Biochemist: The target is a putative auto-transporter adhesin head GIN domain-containing protein from Alistipes indistinctus.

Target sequence: MKKLILLFSVVAAAAMTGFYAQGRPDAGAISAAGDRQMYRVTRFEGQPITGVSASVGFRVEVNESARTSVRVEIPAEWQDRLICEISPEGVVRLGIDTEGLRNFRGHDLTAVVNLGKVDVMKASTGAKITCNGSFTGGNAEISASTGGMVSGLTLTASGVGIKVSTGASVKDLHIVAGQVTAEGSTGASLSGAVFDASALSCKAGTGASLSMSHTGQSAALASNTGGSIRISGSTGSLTVNKSRTGGRVDTGNYKVDK

Starting minibinder: VDLDDFDPDDYEGYSLGAVFVALFLRTILKLAKRSPPKTVRLAAGEAVPAFGFFLDPEHRRELDRIHDDYRKSGDLDAFIAALKELLEKVENQ

Modelled complex:
């Protein structure tokens, strides 16, 4: 039943528009790369992609493109454990199923993702996402945790939430939005961030370090437990809260301009 | 793994457990440079579950013991030395 329905749908699509975008998915191929056998596959060509969630040591390059795709290259020994999925919302999930493995060593796990819209950018468990180009979004979430990294994202959106934790980092953000929230904890860092946003809310705790410039109408900054916020630029109003557990907020280069 | 050359931000090929111990160690060292001893102890207690989440059970139990000793003694140098030993154990497993 399902297979017959799919067959009829494929024929109808090919007769209408499929010939324009003809390009069969890469069925996956194994080839040598130095001393190592590599599995390569291309997925989701022409499907809407709105974000990336990468984990388990994946190194992902995200490029601005009108044509969407995901190209993956991993050691062939991990082929049967590859996680390369897309949600109904268009978020690509990249990882390795480590169930039953001990002392996993993630190396040579790479992907190239082509997309134009960013609503989700998540790196966890040692994953590293590097972004190239300028993107648009609705209400976007950018997060890094558990040693993950997100870098180089230039984004225009309605609102942006940024979360960094557990030794992770987010670097070199350029954001234009109505509001930005940024939270850091557990030894995480945010650096090289430029926020052009009407409202900014920043929280740093548990040894997190958040550094940014901001131009906007209002900012609320809070720090606790060895957290550190350094901010530059200008705002119309500013609220600062520091806890007695050693939070720091440096506004020395931040002008409050009523 | 040579601990003197280990960069947790450039850790391709290392055990993920070892990367997490190294990131925890870096967090503690960073805090110790800029925070009073009480703040370092509080932050360590908040951070152990987060960095320990991906350790194998025996290494997580060892992290918990190392942290418990630090919480009782306040001996930061012993804490750092024990974390370095754990890092070696996890990486060389």
């Amino acid at each position: 039943m399902k297979k017959l329905i799919l067959l009829f749908s494929v024929v109808a699509a090919a007769a209408m528009t499929g010939f324009y975008a003809q390009g069969r998915p890469d069925a996956g191929a194994i080839s040598a790369a130095g001393d190592r056998q590599m599995y390569r596959v291309t997925r989701f060509e022409g499907q809407p992609i709105t974000g990336v969630s990468a984990s388990v040591g994946f190194r992902v390059e995200v490029n601005e493109s009108a044509r969407t795709s995901v190209r993956v290259e991993i050691p062939a020994e991990w082929q049967d454990r590859l996680i390369c999925e897309i949600s109904p919302e268009g978020v690509v999930r990249l990882g390795i199923d480590t169930e039953g493995l001990r002392n996993f060593r993630g190396h040579d796990l790479t992907a190239v993702v082509n997309l134009g819209k960013v609503d989700v950018m998540k790196a966890s468990t040692g994953a590293k996402i590097t972004c190239n180009g300028s993107f648009t979004g609705g209400n976007a979430e950018i997060s890094a945790s558990t040693g993950g990294m997100v870098s180089g994202l230039t984004l225009t959106a309605s609102g942006v939430g940024i979360k960094v934790s557990t030794g992770a980092s987010v670097k070199d953000l350029h954001i234009v939005a109505g509001q930005v929230t940024a939270e850091g904890s557990t030894g995480a860092s945010l650096s090289g961030a430029v926020f052009d946003a009407s409202a900014l809310s920043c929280k740093a705790g548990t040894g997190a370090s958040l550094s940014m410039s901001h131009t906007g109408q209002s900012a609320a900054l809070a720090s606790n437990t060895g957290g550190s916020i350094r901010i530059s630029g200008s705002t119309g109003s500013l609220t600062v809260n520091k806890s007695r557990t050693g939070g720091r907020v440096d506004t020395g280069n931040y002008k409050v301009d009523k | 793994v040579d601990l003197d050359d280990f960069d947790p931000d450039d850790y391709e090929g290392y055990s993920l457990g070892a990367v997490f111990v190294a990131l925890f160690l870096r967090t503690i060292l960073k805090l110790a440079k800029r925070s009073p001893p009480k703040t370092v102890r509080l932050a360590a207690g908040e951070a152990v579950p987060a960095f320990g989440f991906f350790l194998d059970p025996e290494h997580r139990r060892e992290l918990d013991r190392i942290h418990d000793d630090y919480r009782k003694s306040g001996d930061l140098d012993a804490f750092i030395a024990a974390l370095k030993e754990l890092l070696e154990k996890v990486e060389n497993q």

Every structure and binding outcome here is computed, not measured.

What do tryptophan in place of the binder's Glu12, isoleucine in place of Thr39 and leucine in place of Glu46 do to the complex?

Structural biologist: They greatly weaken predicted binding, leaving no reliable pose. The original residues hydrogen-bond to target Asp108, Thr245 and Thr206, respectively, so losing polar groups may be costly. The starting design remains the incumbent.

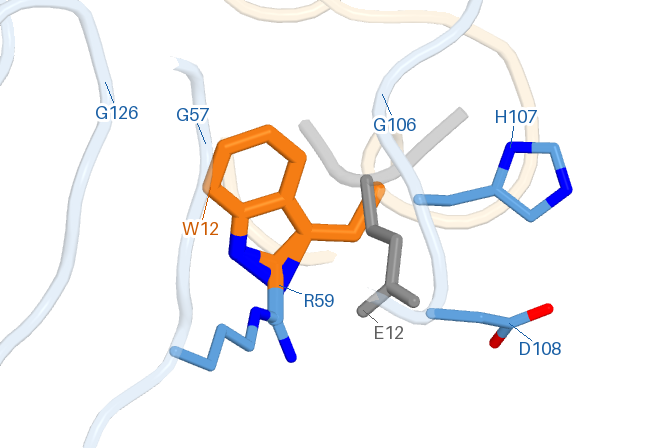
Tryptophan in place of Glu12 near target His107 and Asp108, with old side chains gray, new ones orange and target residues blue. The close-ups each come from a single predicted structure, whose polar contacts are dashed; the text counts only contacts that most of the models share.

Biochemist: With leucine in place of Glu12 and alanine in place of Gly13, would binding suffer?

Structural biologist: Yes, severely in the prediction, again without a dependable pose. Leucine cannot reproduce glutamate's hydrogen bond, and alanine may restrict the loop where Gly13's backbone bonds to target Arg105.

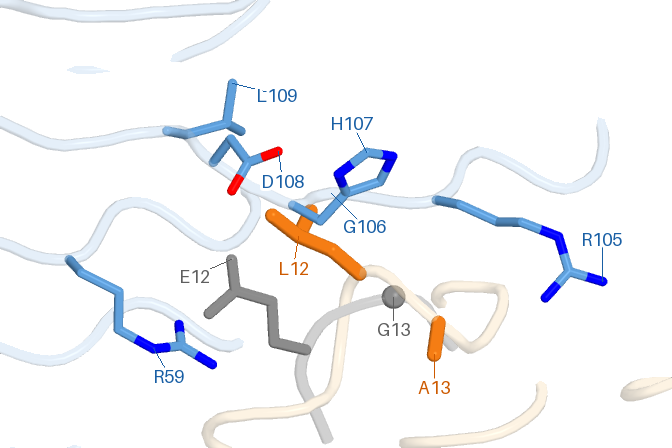
Leucine and alanine in place of Glu12 and Gly13, overlaid on the earlier pose near target Arg105 and Asp108.

Biochemist: Does a candidate with valine in place of both Leu31 and Ala43, and glutamine in place of Phe53, hold on as well?

Structural biologist: Even better, by prediction, and it becomes the incumbent. Ala43, in helix 2, only grazes the target, whereas valine plausibly fills the space against target Thr186, Gly187 and Thr206. Residue 31 shifts from target Gly207 and Gly226 to Gly187, while Gln53 makes little contact.

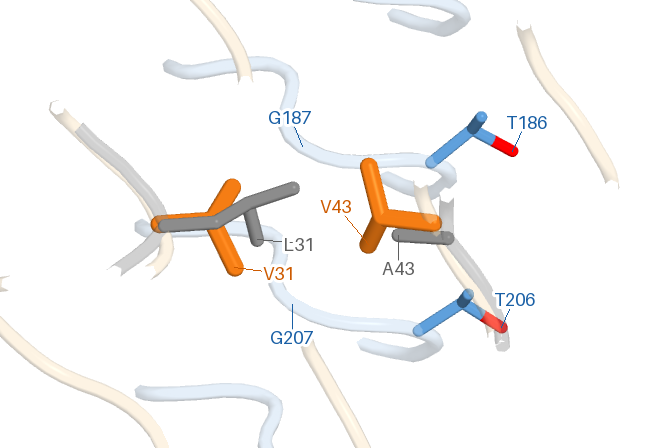
Valine in place of Ala43 and Leu31 near target Thr186, Gly187 and Thr206, with the old binder overlaid on the new pose.

Biochemist: What do phenylalanine in place of Leu16 and lysine in place of Ser35 do?

Structural biologist: They strengthen the modelled complex, and both carry forward. Phe16, in helix 1, keeps leucine's backbone bond and packing with target Phe104 and adds target Val56. Where serine hardly reaches, lysine's long side chain hydrogen-bonds to target Ser209, Ser228 and the backbones of Ala208 and Gly226.

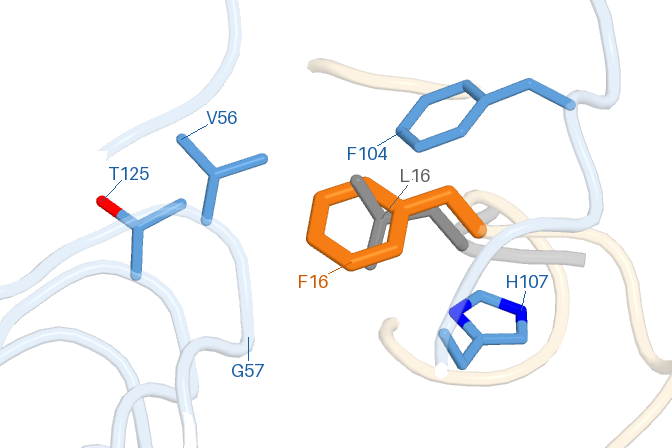
Phenylalanine in place of Leu16 beside target Val56 and Phe104.

Biochemist: Would methionine in place of Ala47, glutamate in place of Asp56 and alanine in place of Gln93 hurt binding?

Structural biologist: No, predicted binding holds steady, so the incumbent stays. The longer Glu56 forms a salt bridge with target Arg102 without evident benefit, and the other two only brush the surface.

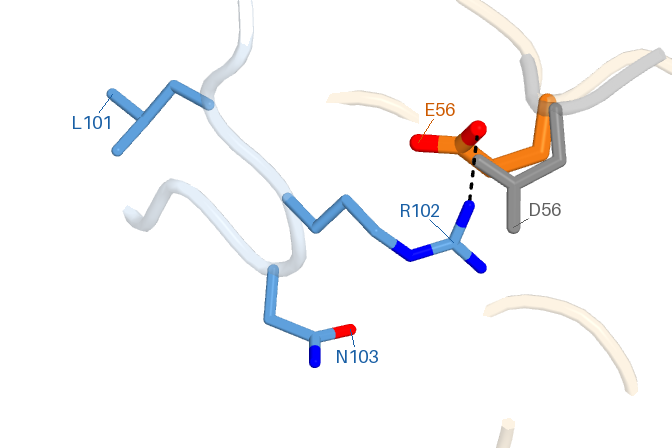
Glutamate in place of Asp56 near target Arg102.

Biochemist: With glutamine in place of Val19 and arginine in place of Lys30, does it bind as well?

Structural biologist: Better, computationally, giving a new incumbent. The contacts do not explain why: Gln19 just reaches target Gly106, and Arg30 sits near the similarly charged target Lys171.

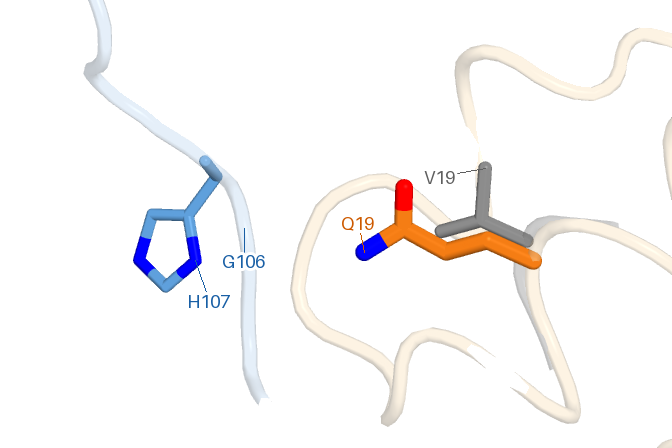
Glutamine in place of Val19 near target Gly106 and His107.

Biochemist: What is the effect of serine in place of Phe20 and tyrosine in place of Phe51?

Structural biologist: Nothing notable is predicted, and neither is kept. Serine gives up packing on target Thr125 and Thr146. Tyrosine retains a ring against target Thr146 and Thr166 and adds hydrogen bonds to the target's backbone, perhaps compensating.

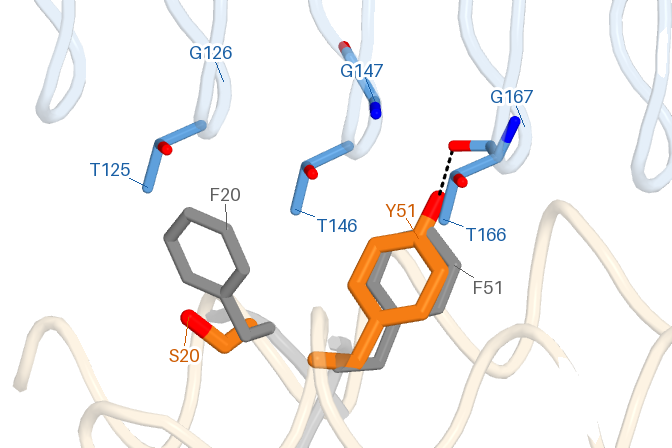
Serine and tyrosine in place of Phe20 and Phe51 near target Thr125, Thr146 and Thr166.

Biochemist: Would binding suffer with histidine in place of Ser15 and phenylalanine in place of Asp56?

Structural biologist: No, it is expected to hold level, leaving the incumbent unchanged. His15 gains a bond to target Arg102's backbone, and residue 56 trades its salt bridge with that arginine for packing.

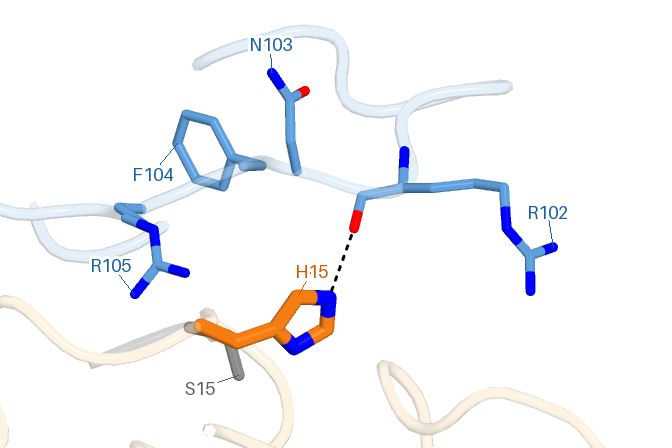
Histidine in place of Ser15 near target Arg102 and Asn103.

Biochemist: Does it hold on as well with methionine in place of Phe16 and glutamine in place of Phe54?

Structural biologist: Just as well in the model, so the incumbent stands. Met16 preserves the backbone bond and most packing, and Gln54 still lies against target Thr125. Neither position seems to require a ring.

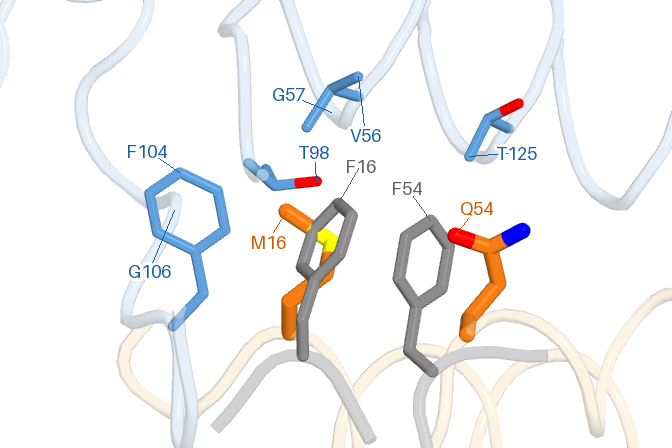
Methionine and glutamine in place of Phe16 and Phe54 near target Phe104 and Thr125.

Biochemist: What do asparagine in place of Phe51 and glutamate in place of Asp56 do?

Structural biologist: They sharply weaken predicted binding, and no trustworthy pose emerges. Glu56 is tolerated in an earlier candidate, so suspicion falls on asparagine, probably too small and polar to replace the ring covering target Thr146, Gly147 and Thr166.

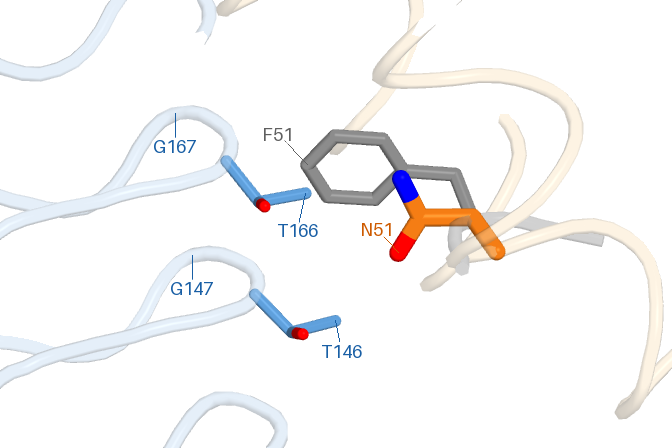
Asparagine in place of Phe51, overlaid on the earlier pose near target Thr146, Gly147 and Thr166.

Biochemist: Would isoleucine in place of Val43 and phenylalanine in place of Asp56 cost any binding?

Structural biologist: Yes, predicted binding suffers. Isoleucine extends to target Gly207, but the binder's Glu46 loses its bond to target Thr206, and Asp56's salt bridge goes. Since Phe56 is tolerated alongside His15, extra bulk at 43 is the likelier cause.

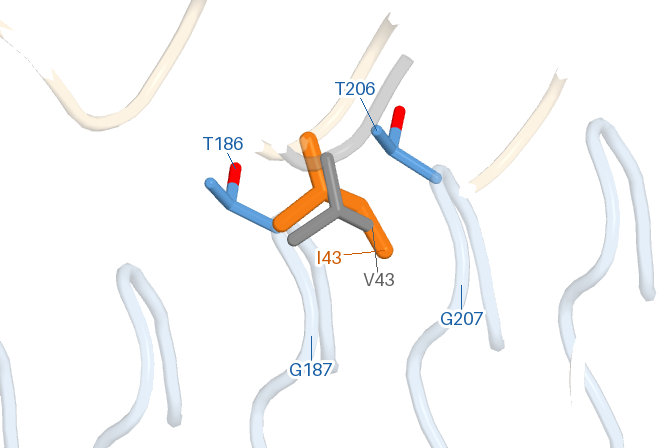
Isoleucine in place of Val43 near target Thr186, Thr206 and Gly207.

Biochemist: With valine in place of Phe16, isoleucine in place of Val31 and arginine in place of Gln93, is binding maintained?

Structural biologist: Yes, about equally by prediction, so nothing carries forward. Val16 packs less widely but keeps the backbone bond to target Phe104. Ile31 still meets target Gly187, and residue 93 remains peripheral.

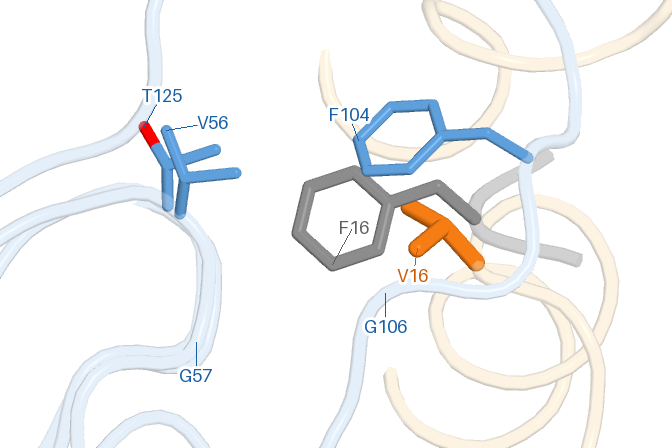
Valine in place of Phe16 near target Val56 and Phe104.

Biochemist: What does methionine in place of both Phe20 and Phe54 do?

Structural biologist: It strengthens the computed complex, which becomes the incumbent. Met20 keeps target Thr125 but leaves Thr146, while residue 54 moves from target Thr125 to Thr98. The binder's Glu12 gains a salt bridge with target Lys128. Flexible side chains may let the binder settle better.

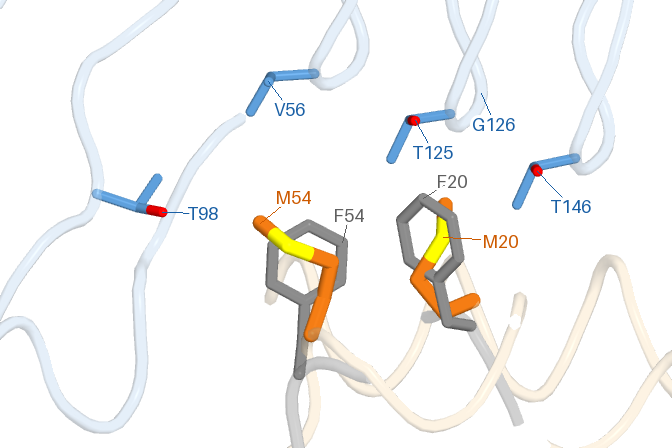
Methionine in place of Phe20 and Phe54 near target Thr98 and Thr125.

Biochemist: Would binding suffer with proline in place of Phe16 and alanine in place of Val43?

Structural biologist: Yes, it is predicted to weaken. Proline has no amide hydrogen, and the backbone bond to target Phe104 disappears, along with packing on target Val56 and Thr125. Alanine gives up valine's close fit, so either replacement could be responsible.

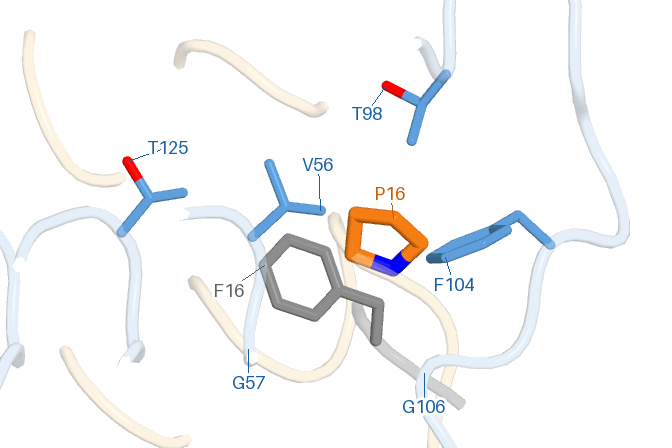
Proline in place of Phe16 near target Val56, Phe104 and Thr125.

Biochemist: Does it hold on as well with methionine in place of Tyr14 and arginine in place of Lys35?

Structural biologist: No, less well in the model. Residue 14 is marginal either way. Arginine keeps the charge but loses the bond to target Ser228 and packing on Gly207, suggesting lysine's compact tip fits better.

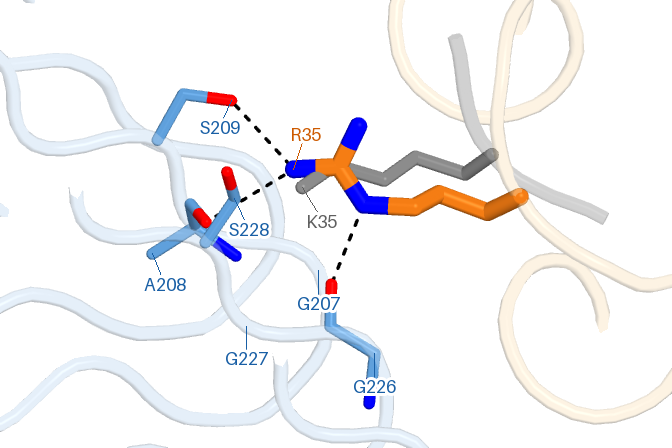
Arginine in place of Lys35 near target Gly207, Ser209 and Ser228.

Biochemist: What do leucine in place of Val43 and tyrosine in place of Ala47 do?

Structural biologist: They weaken predicted binding greatly. Tyrosine adds contacts with target Thr166 and Thr186, but leucine loses target Gly187, and the binder's Glu46 loses its bond to target Thr186. The added bulk may keep helix 2 from seating properly.

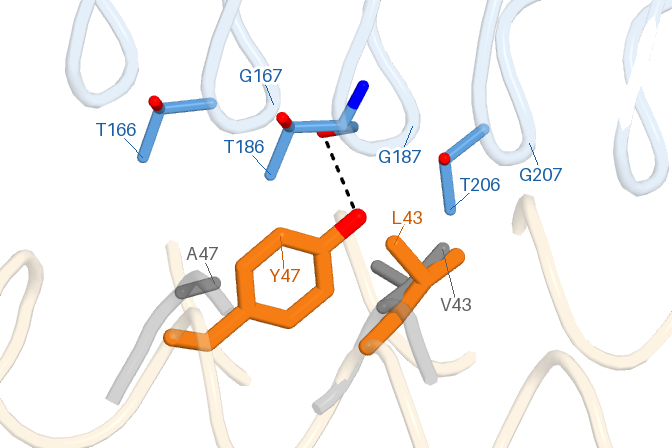
Leucine and tyrosine in place of Val43 and Ala47 near target Thr166, Thr186 and Gly187.

Biochemist: Would aspartate in place of Glu12 and glutamine in place of Leu42 harm binding?

Structural biologist: No, predicted binding is steady, and the incumbent stays. The shorter aspartate keeps the salt bridge to target Arg59 but not Lys128. Residue 42 only skims the target either way.

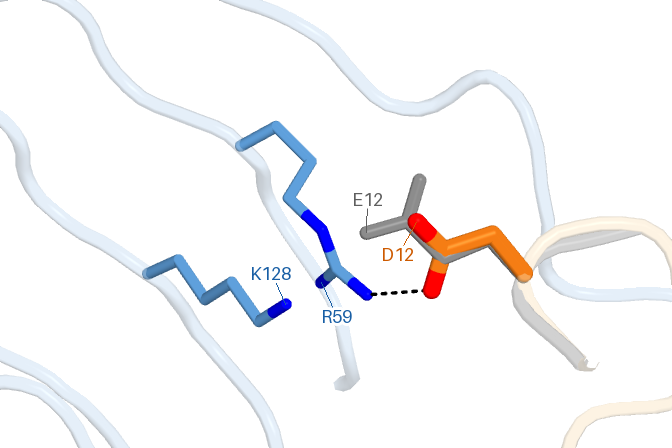
Aspartate in place of Glu12 near target Arg59 and Lys128.

Biochemist: Which design is best overall?

Structural biologist: The incumbent, predicted to bind far better than the start. It carries Phe16, Gln19, Met20, Arg30, Val31, Lys35, Val43, Gln53 and Met54.

Final sequence: VDLDDFDPDDYEGYSFGAQMVALFLRTILRVAKRKPPKTVRLVAGEAVPAFGQMLDPEHRRELDRIHDDYRKSGDLDAFIAALKELLEKVENQ

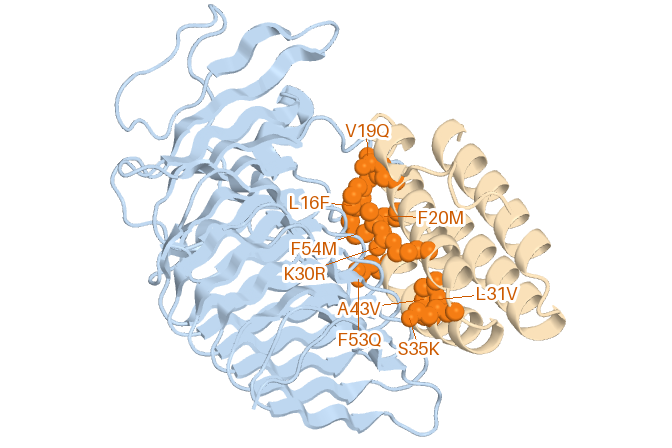
The final complex, with the target pale blue, the binder pale orange and side chains differing from the start as orange spheres.

Biochemist: What does this target want from a binder?

Structural biologist: The predictions favor closely sized side chains against its threonine-glycine loops: valine at binder position 43, an aromatic ring at 51, and methionines at 20 and 54. Position 16 suits a hydrophobic residue that can bond to target Phe104's backbone. Polar contacts flank this packing, with lysine at 35, glutamate at 46 and an acidic residue at 12 facing target Arg59 and Lys128.

They disfavor hydrophobic residues at 12, proline at 16, arginine at 35, extra bulk at 43 and asparagine at 51. Every candidate combines replacements, so these individual preferences remain inferences.